Q: The target is a DinB superfamily protein from Ferrimicrobium.

Its sequence is: MGAEALSQLFVEAFARFNAAVAEVNADSSTAPDPETGEQWDLAHLLGHVSEMLEYWLVEVLRVLAHGPDEPFGRLKRSPERLIRIDQSSRLTVPELRQEIDLRAAASIDLCRILTPAQLNKRGDHPKRGSMTVEAIITEFGIEHLKEHAAQLQSLR

The starting binder is: SKEEIKLIMRKKLVILISKPKNLKITVDDLVELLEAFDDILDSGSDNPEEVKKELEEIIDEFLKKLKK

Modelled complex:
Amino acid sequence: MGAEALSQLFVEAFARFNAAVAEVNADSSTAPDPETGEQWDLAHLLGHVSEMLEYWLVEVLRVLAHGPDEPFGRLKRSPERLIRIDQSSRLTVPELRQEIDLRAAASIDLCRILTPAQLNKRGDHPKRGSMTVEAIITEFGIEHLKEHAAQLQSLR
Amino acid sequence: SKEEIKLIMRKKLVILISKPKNLKITVDDLVELLEAFDDILDSGSDNPEEVKKELEEIIDEFLKKLKK
């Protein structure tokens, strides 16, 4: 897939996410986890989205710098990931939306300047194995936004 | 701390990517900047203010390069 097409998918995913946030009840929370009972309020959900956009944007640059010779990414249960999500979720909803807007715009702009060779560069994820830059952006940027947009729409 | 400096570096990278479109930033430029940040982390002083000053100098040189 070309860089412009990828950036357009990101624009569309972000537009869906923003529309879902604008329509959500501010008192909404996620459904309880069936095993743990954990629920995220809106601030935690937005904090997670904001943290993911920044984290994987920088990890794409690391893959472009280092290739498959050094691992990128993190494990889902990483203490660092959990701490960063908690810290991000302490912002207000308007502050989180502004931060997400900035980080999504940066992600879209990066997509537009990637070459085909750069999109095909591979990094080695500690659990997922080899991934292209295109796959990283698709999975952790685009599809992640669409997943949370659908989640928010179900909470209306 | 080293984790606080990493956070500052990541935030500055995101802001630079979002600079106005009349600045012609390439992906190779961003990779070079990331590598310069990593060099500071690997060999930087224990003094956070000196590390912050070095980061600002590197960013200033990066921006000067782009305006040419």

A: All structures and binding effects here are computed rather than measured, and may be mistaken.

Q: What would you expect glutamate in place of the binder's Leu30 to do to binding?

A: Probably weaken it greatly. Leu30, on the second helix, rests against target Leu61, and the mutant has no reliable bound structure. Burying a charge against a hydrophobic side chain is a likely cause. The starting design remains the parent, the best so far, on which the next mutant is built.

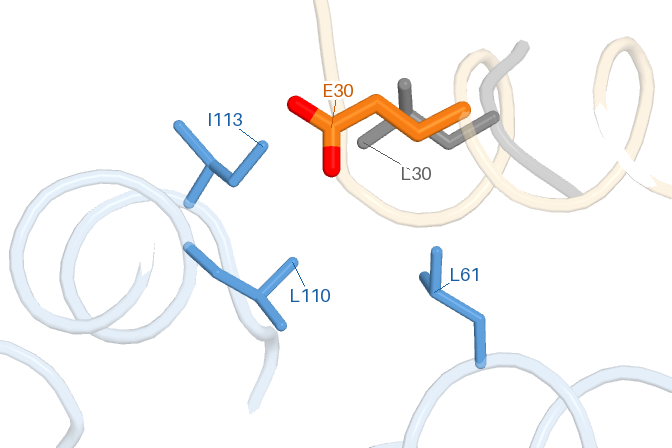
Glutamate in place of binder Leu30, laid onto the parent's pose near target Leu61, Leu110 and Ile113, with the old side chain gray, the new one orange and target residues blue. Each close-up shows one of several predicted models, with close polar atoms joined by dashes; some don't hold up in repeat predictions, and the text doesn't count them.

Q: How does a mutant with alanine in place of Glu3 and threonine in place of Ser18 compare with the parent?

A: It probably matches the parent, which stays. On the first helix, alanine removes a negative charge near target Glu80, while threonine settles against target Leu102 and Ala106, which serine only grazes. Binder Leu13 also meets target Leu61, yet these changes bring no net predicted gain.

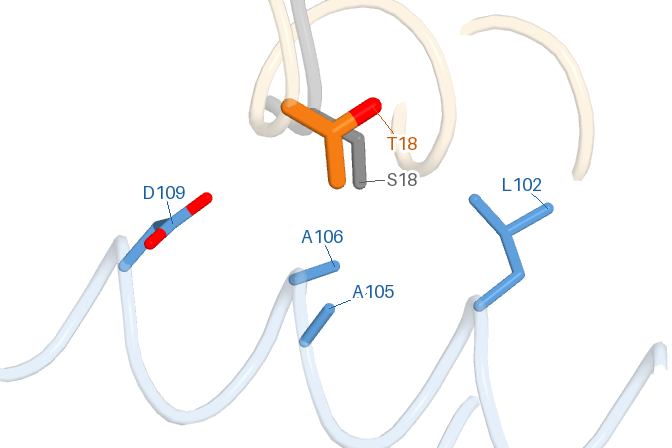
Threonine in place of binder Ser18, with target Leu102, Ala105, Ala106 and Asp109.

Q: Is the binder worse with isoleucine in place of Ser18?

A: No, it is predicted to bind about the same, so serine stays. Like threonine, isoleucine reaches target Leu102 and Ala106, which suggests that extra packing on this patch is worth little by itself.

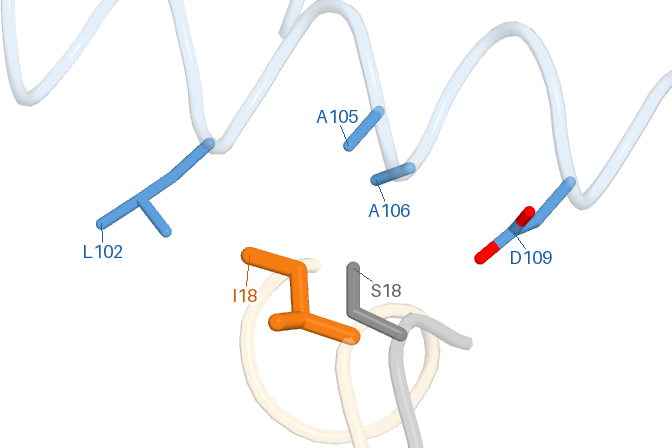
Isoleucine in place of binder Ser18, with target Leu102, Ala105, Ala106 and Asp109.

Q: Do histidine in place of Glu3 and tryptophan in place of Thr26 favour or disfavour binding?

A: Together they strongly disfavour predicted binding, and both are dropped. In the parent, Glu3 lies near target Glu80, and Thr26, in the loop, brushes target Ile113. The mutant cannot be placed with confidence. A bulky tryptophan might disturb the loop, but the two effects cannot be separated.

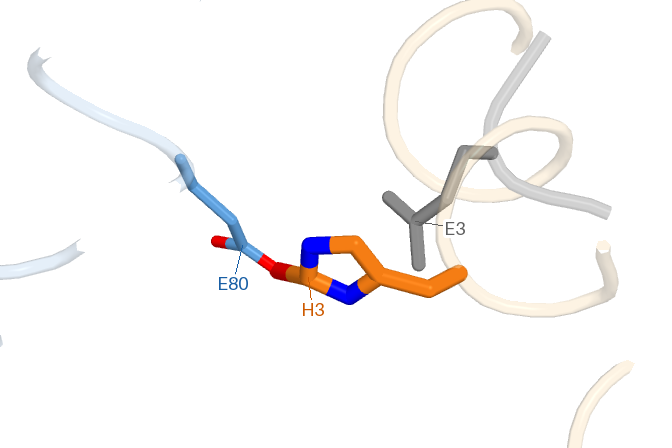
Histidine in place of binder Glu3, with target Glu80.

Q: How would you characterise the outcome of valine in place of Ile25?

A: Essentially unchanged predicted binding, so the parent stands. Either side chain at this loop position only skims target Ile113. Binder Leu13 gains contact with target Leu61 and binder Ser18 a hydrogen bond to target Asp109, without evident benefit.

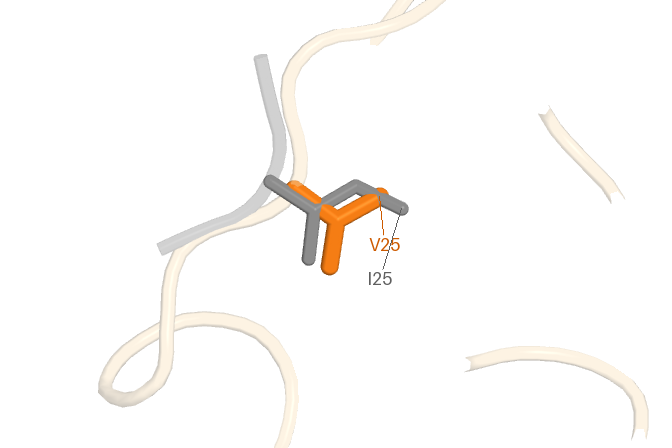
Valine in place of binder Ile25, with no target residue near enough to draw.

Q: What should phenylalanine in place of Val31 do to the strength of binding?

A: Probably weaken it severely, so valine stays. From the second helix, Val31 fits against target Leu64 and Ala65, whereas phenylalanine yields no dependable complex. The space there may be too shallow for an aromatic ring.

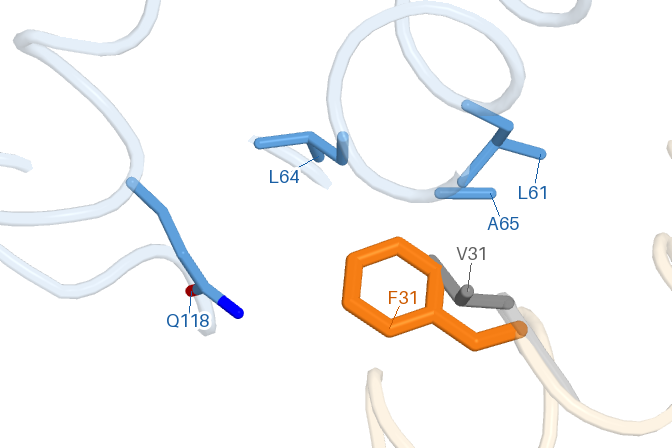
Phenylalanine in place of binder Val31, with target Leu61, Leu64, Ala65 and Gln118.

Q: How does arginine in place of Lys21 measure up against the parent?

A: It probably matches the parent and is not adopted. The swap preserves the positive charge late in the first helix, and neither side chain holds a lasting contact with the target in this design.

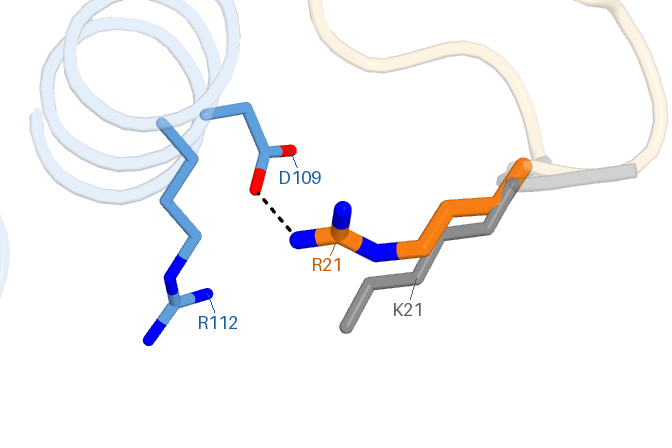
Arginine in place of binder Lys21, with target Asp109 and Arg112.

Q: Does histidine in place of Pro20 make a worse binder?

A: No, it is predicted to bind better, and this mutant becomes the parent. Proline, late in the first helix, has no stable partner, while histidine lies against target Asp109 and Ile113. Binder Leu13 and Glu35 also pick up target Leu61 and Ala65, respectively. The ring plausibly extends the interface, and removing proline may ease the helix too.

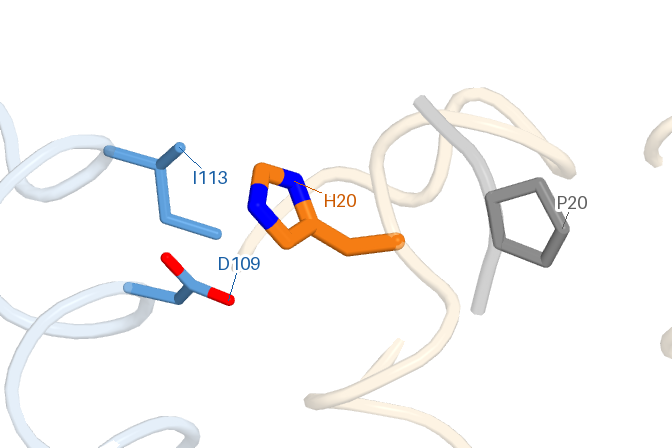
Histidine in place of binder Pro20, with the old binder laid onto the new pose beside target Asp109 and Ile113.

Q: Is binding favoured or disfavoured by glutamine in place of Leu13 with aspartate in place of Leu30?

A: Heavily disfavoured, by prediction, so neither is kept. These leucines, one from each helix, both press on target Leu61, and without them no convincing bound arrangement emerges. As with glutamate at position 30, polar groups seem ill suited to this patch, though the blame here cannot be divided.

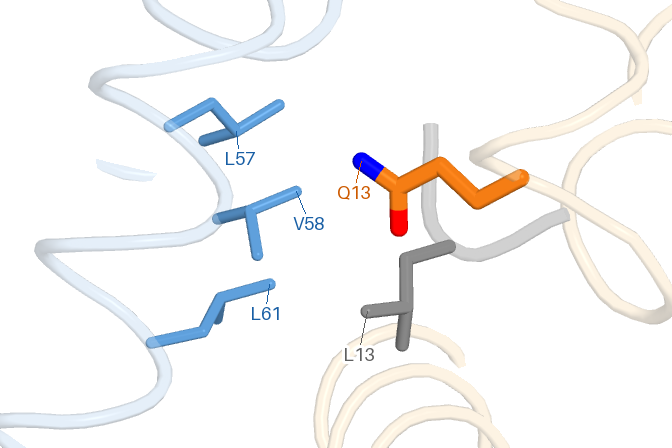
Glutamine in place of binder Leu13, with target Leu57, Val58 and Leu61.

Q: What is the binding outcome of glutamate in place of His20?

A: Impaired binding is predicted, so histidine stays. Glutamate gives up the contacts with target Asp109 and Ile113, perhaps because the aspartate repels it. Binder Glu35 also loses target Ala65, and new contacts from binder Ser18 and Lys19 around target Leu102 apparently fail to compensate.

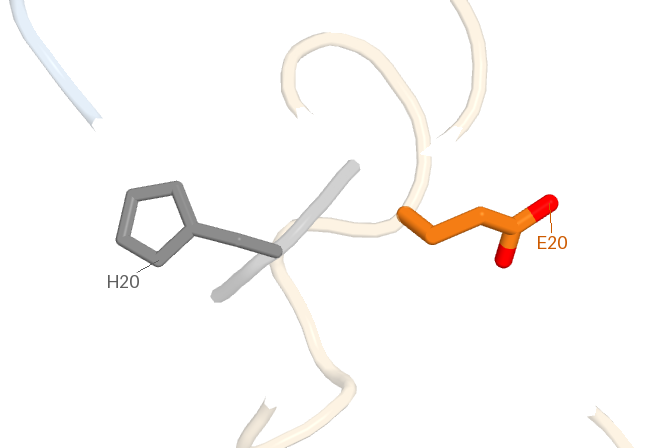
Glutamate in place of binder His20, with the old binder laid onto the new pose.

Q: What would you expect from threonine in place of Ile17 plus alanine in place of Val31?

A: Probably weaker binding, and the parent is retained. Position 17, on the first helix, keeps target Ala106 but loses Leu57, while position 31 keeps target Ala65 but loses Leu64. Each smaller side chain lets go of a leucine, and either loss could matter.

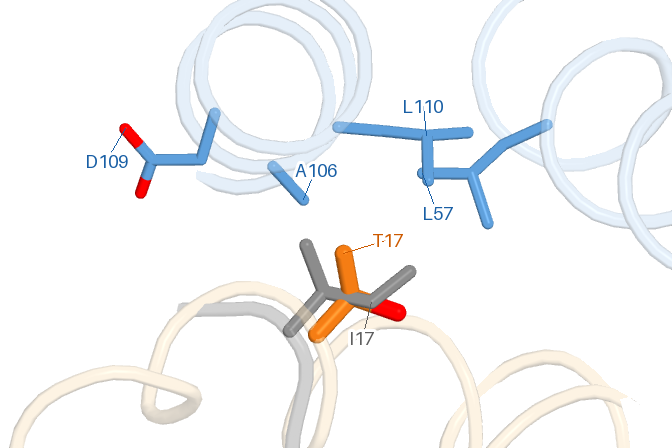
Threonine in place of binder Ile17, with target Leu57, Ala106, Asp109 and Leu110.

Q: How does glutamate in place of Ile17 compare with the parent?

A: It probably matches the parent, without replacing it. Isoleucine's contacts with target Leu57 and Ala106 vanish, and glutamate finds no steady partner. However, the binder is modelled in a different pose, so this does not show that the original site accepts a charge.

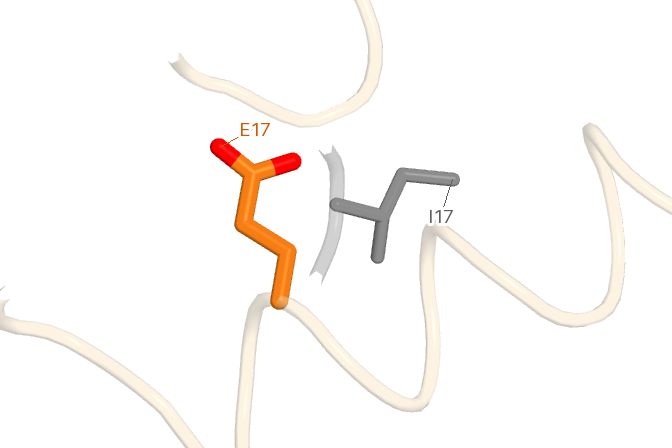
Glutamate in place of binder Ile17, with the old binder laid onto the new pose.

Q: Is the binder worse with glutamate in place of both Leu7 and Ile17?

A: Yes, it is predicted to bind far worse, and the mutant is set aside. Leu7, on the first helix, only grazes target Arg84 and Gln87, yet no trustworthy complex emerges. Since Glu17 alone is about neutral, the mutation at position 7 appears costly, at least in this combination.

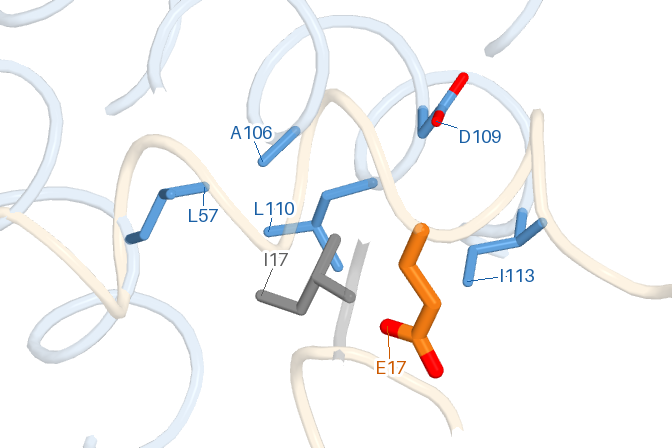
Glutamate in place of binder Ile17, laid onto the parent's pose near target Leu57, Ala106, Asp109, Leu110 and Ile113.

Q: Do lysine in place of Ser18 and glutamate in place of Asp38 favour or disfavour binding?

A: They are predicted to favour it, and both enter the parent. Lys18 lies along target Leu102, Ala105 and Ala106, which serine hardly reaches. On the second helix, the longer Glu38 keeps the salt bridge to target Arg62 and adds a hydrogen bond to target His66. Binder Val14 also gains target Leu102. Greater reach may help, but neither mutation can be credited alone.

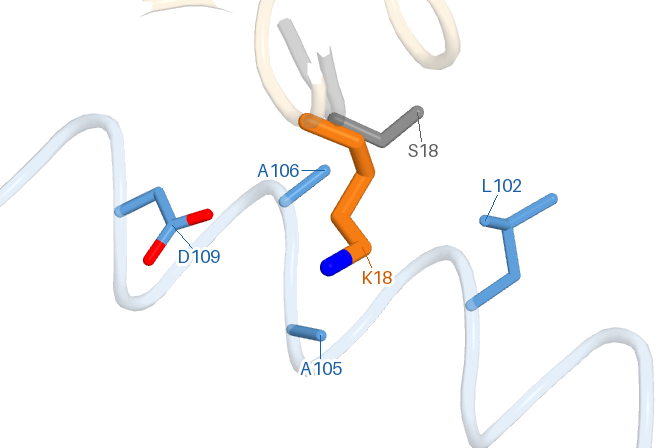
Lysine in place of binder Ser18, with target Leu102, Ala105, Ala106 and Asp109.

Q: How would you characterise tyrosine in place of Val14 together with valine in place of Ile17?

A: Improved predicted binding, making this the new parent. Where Val14 meets target Leu102, Tyr14 spreads over target Glu54, Leu57 and Arg103. Val17 keeps target Leu57 but releases Ala106 and Leu110. Binder Arg10 trades packing against target Glu54 for a salt bridge to Glu59 and a hydrogen bond to the Tyr55 backbone. Binder His20 gains target Leu110, while binder Lys18 loses target Leu102 and Ala105. The smaller valine may make room for the ring one helical turn away, though neither mutation is tested alone.

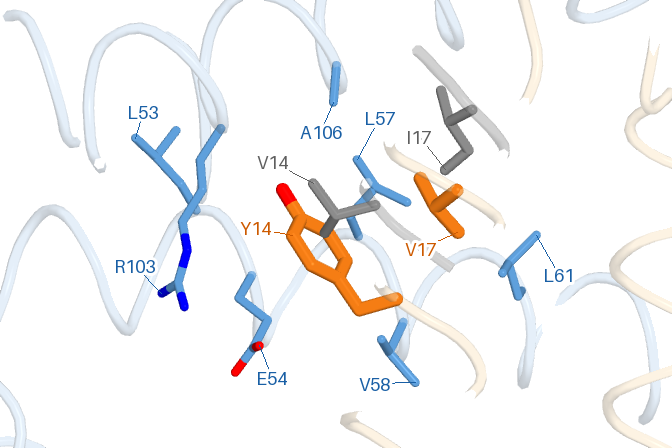
Tyrosine in place of binder Val14 and valine in place of Ile17, with target residues including Glu54, Leu57, Arg103 and Ala106.

Q: What, if anything, should leucine in place of Val31 do to binding?

A: Probably weaken it greatly, so valine remains. Leucine keeps target Leu64 and Ala65 and adds Leu61, but binder Val27 loses target Leu114, and binder Asp28 loses its hydrogen bond to target Gln118. Contacts on the first helix shift as well. The larger side chain may lever the start of the second helix away.

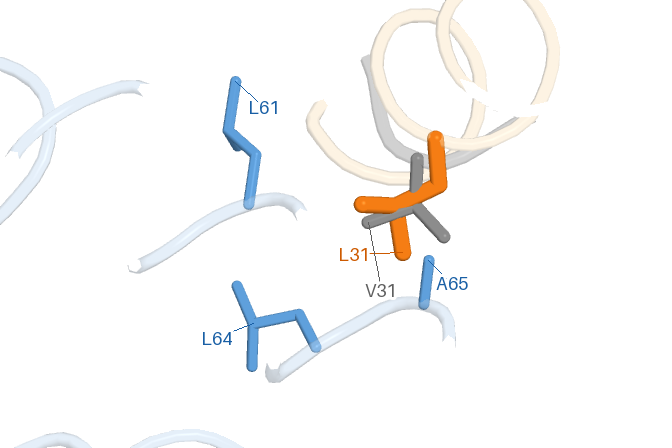
Leucine in place of binder Val31, with target Leu61, Leu64 and Ala65.

Q: How does leucine in place of Ile25 fare against the parent?

A: It probably underperforms the parent and is dropped. The loop's faint contact with target Ile113 disappears, and first-helix contacts rearrange around target Ala106 and Leu110. Since valine is tolerated earlier, the loop may prefer a side chain that branches near the backbone.

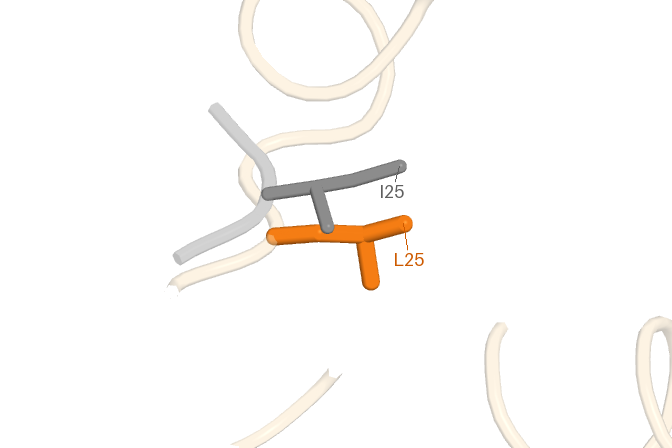
Leucine in place of binder Ile25, with no target residue near enough to draw.

Q: Is binding worse with asparagine in place of Leu7?

A: Yes, it is predicted to be much worse, so leucine stays. Both only brush target Arg84, and asparagine also skims target Glu54, which hardly explains the drop. Among other shifts, binder Arg10 loses its bonds to target Glu59 and the Tyr55 backbone, so Leu7 may help to position that stretch of helix.

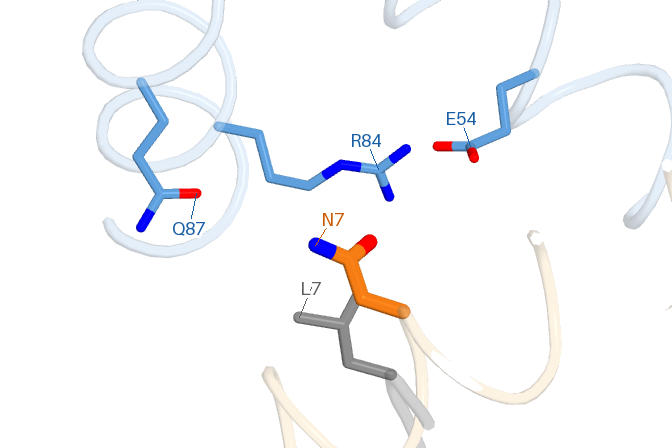
Asparagine in place of binder Leu7, with target Glu54, Arg84 and Gln87.

Q: Do glutamine in place of Glu3 and lysine in place of Asn22 favour or disfavour binding?

A: They are expected to do neither, and the parent stands. Glutamine removes the like charge near target Glu80, position 22 on the first helix has no lasting target contact either way, and binder Lys21 loses a salt bridge to target Asp109.

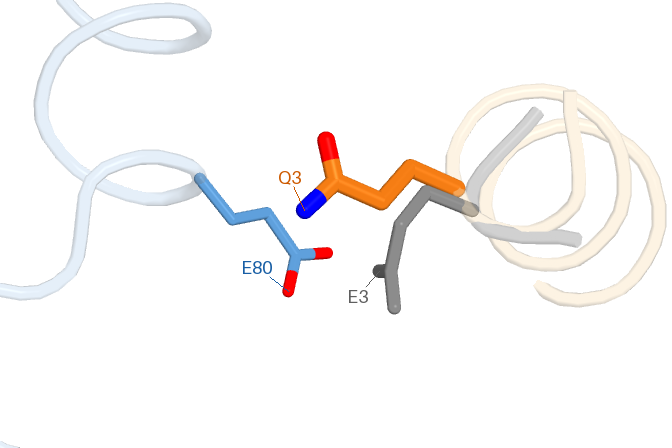
Glutamine in place of binder Glu3, with target Glu80.

Q: Which design comes out best overall?

A: The one carrying Tyr14, Val17, Lys18, His20 and Glu38. It is predicted to bind far better than the start, with a confidently modelled interface.

Its sequence is: SKEEIKLIMRKKLYILVKKHKNLKITVDDLVELLEAFEDILDSGSDNPEEVKKELEEIIDEFLKKLKK

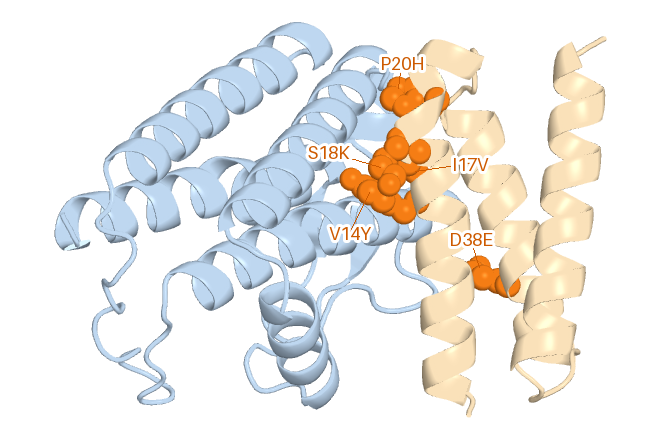
The final complex, with the target pale blue, the binder pale orange and the side chains that differ from the start as orange spheres.

Q: What does this target want from a binder?

A: The predictions favour a hydrophobic centre, with binder Leu13, Leu30 and Leu34 around target Leu61, binder Val27 against target Ile113 and Leu114, and a compact valine at position 31 against target Leu64 and Ala65. On the first helix, they favour aromatic Tyr14 paired with small Val17 over target Leu57, and histidine at position 20 beside target Asp109.

Around that centre they favour complementary charges: binder Arg10 with target Glu59, and binder Glu38, introduced alongside Lys18, with target Arg62. Binder Leu7 and Ile25 seem worth keeping despite their slight contacts. The predictions argue against acidic residues at binder positions 20 and 30, polar ones at 7, and extra bulk at 31, even when that bulk adds a contact.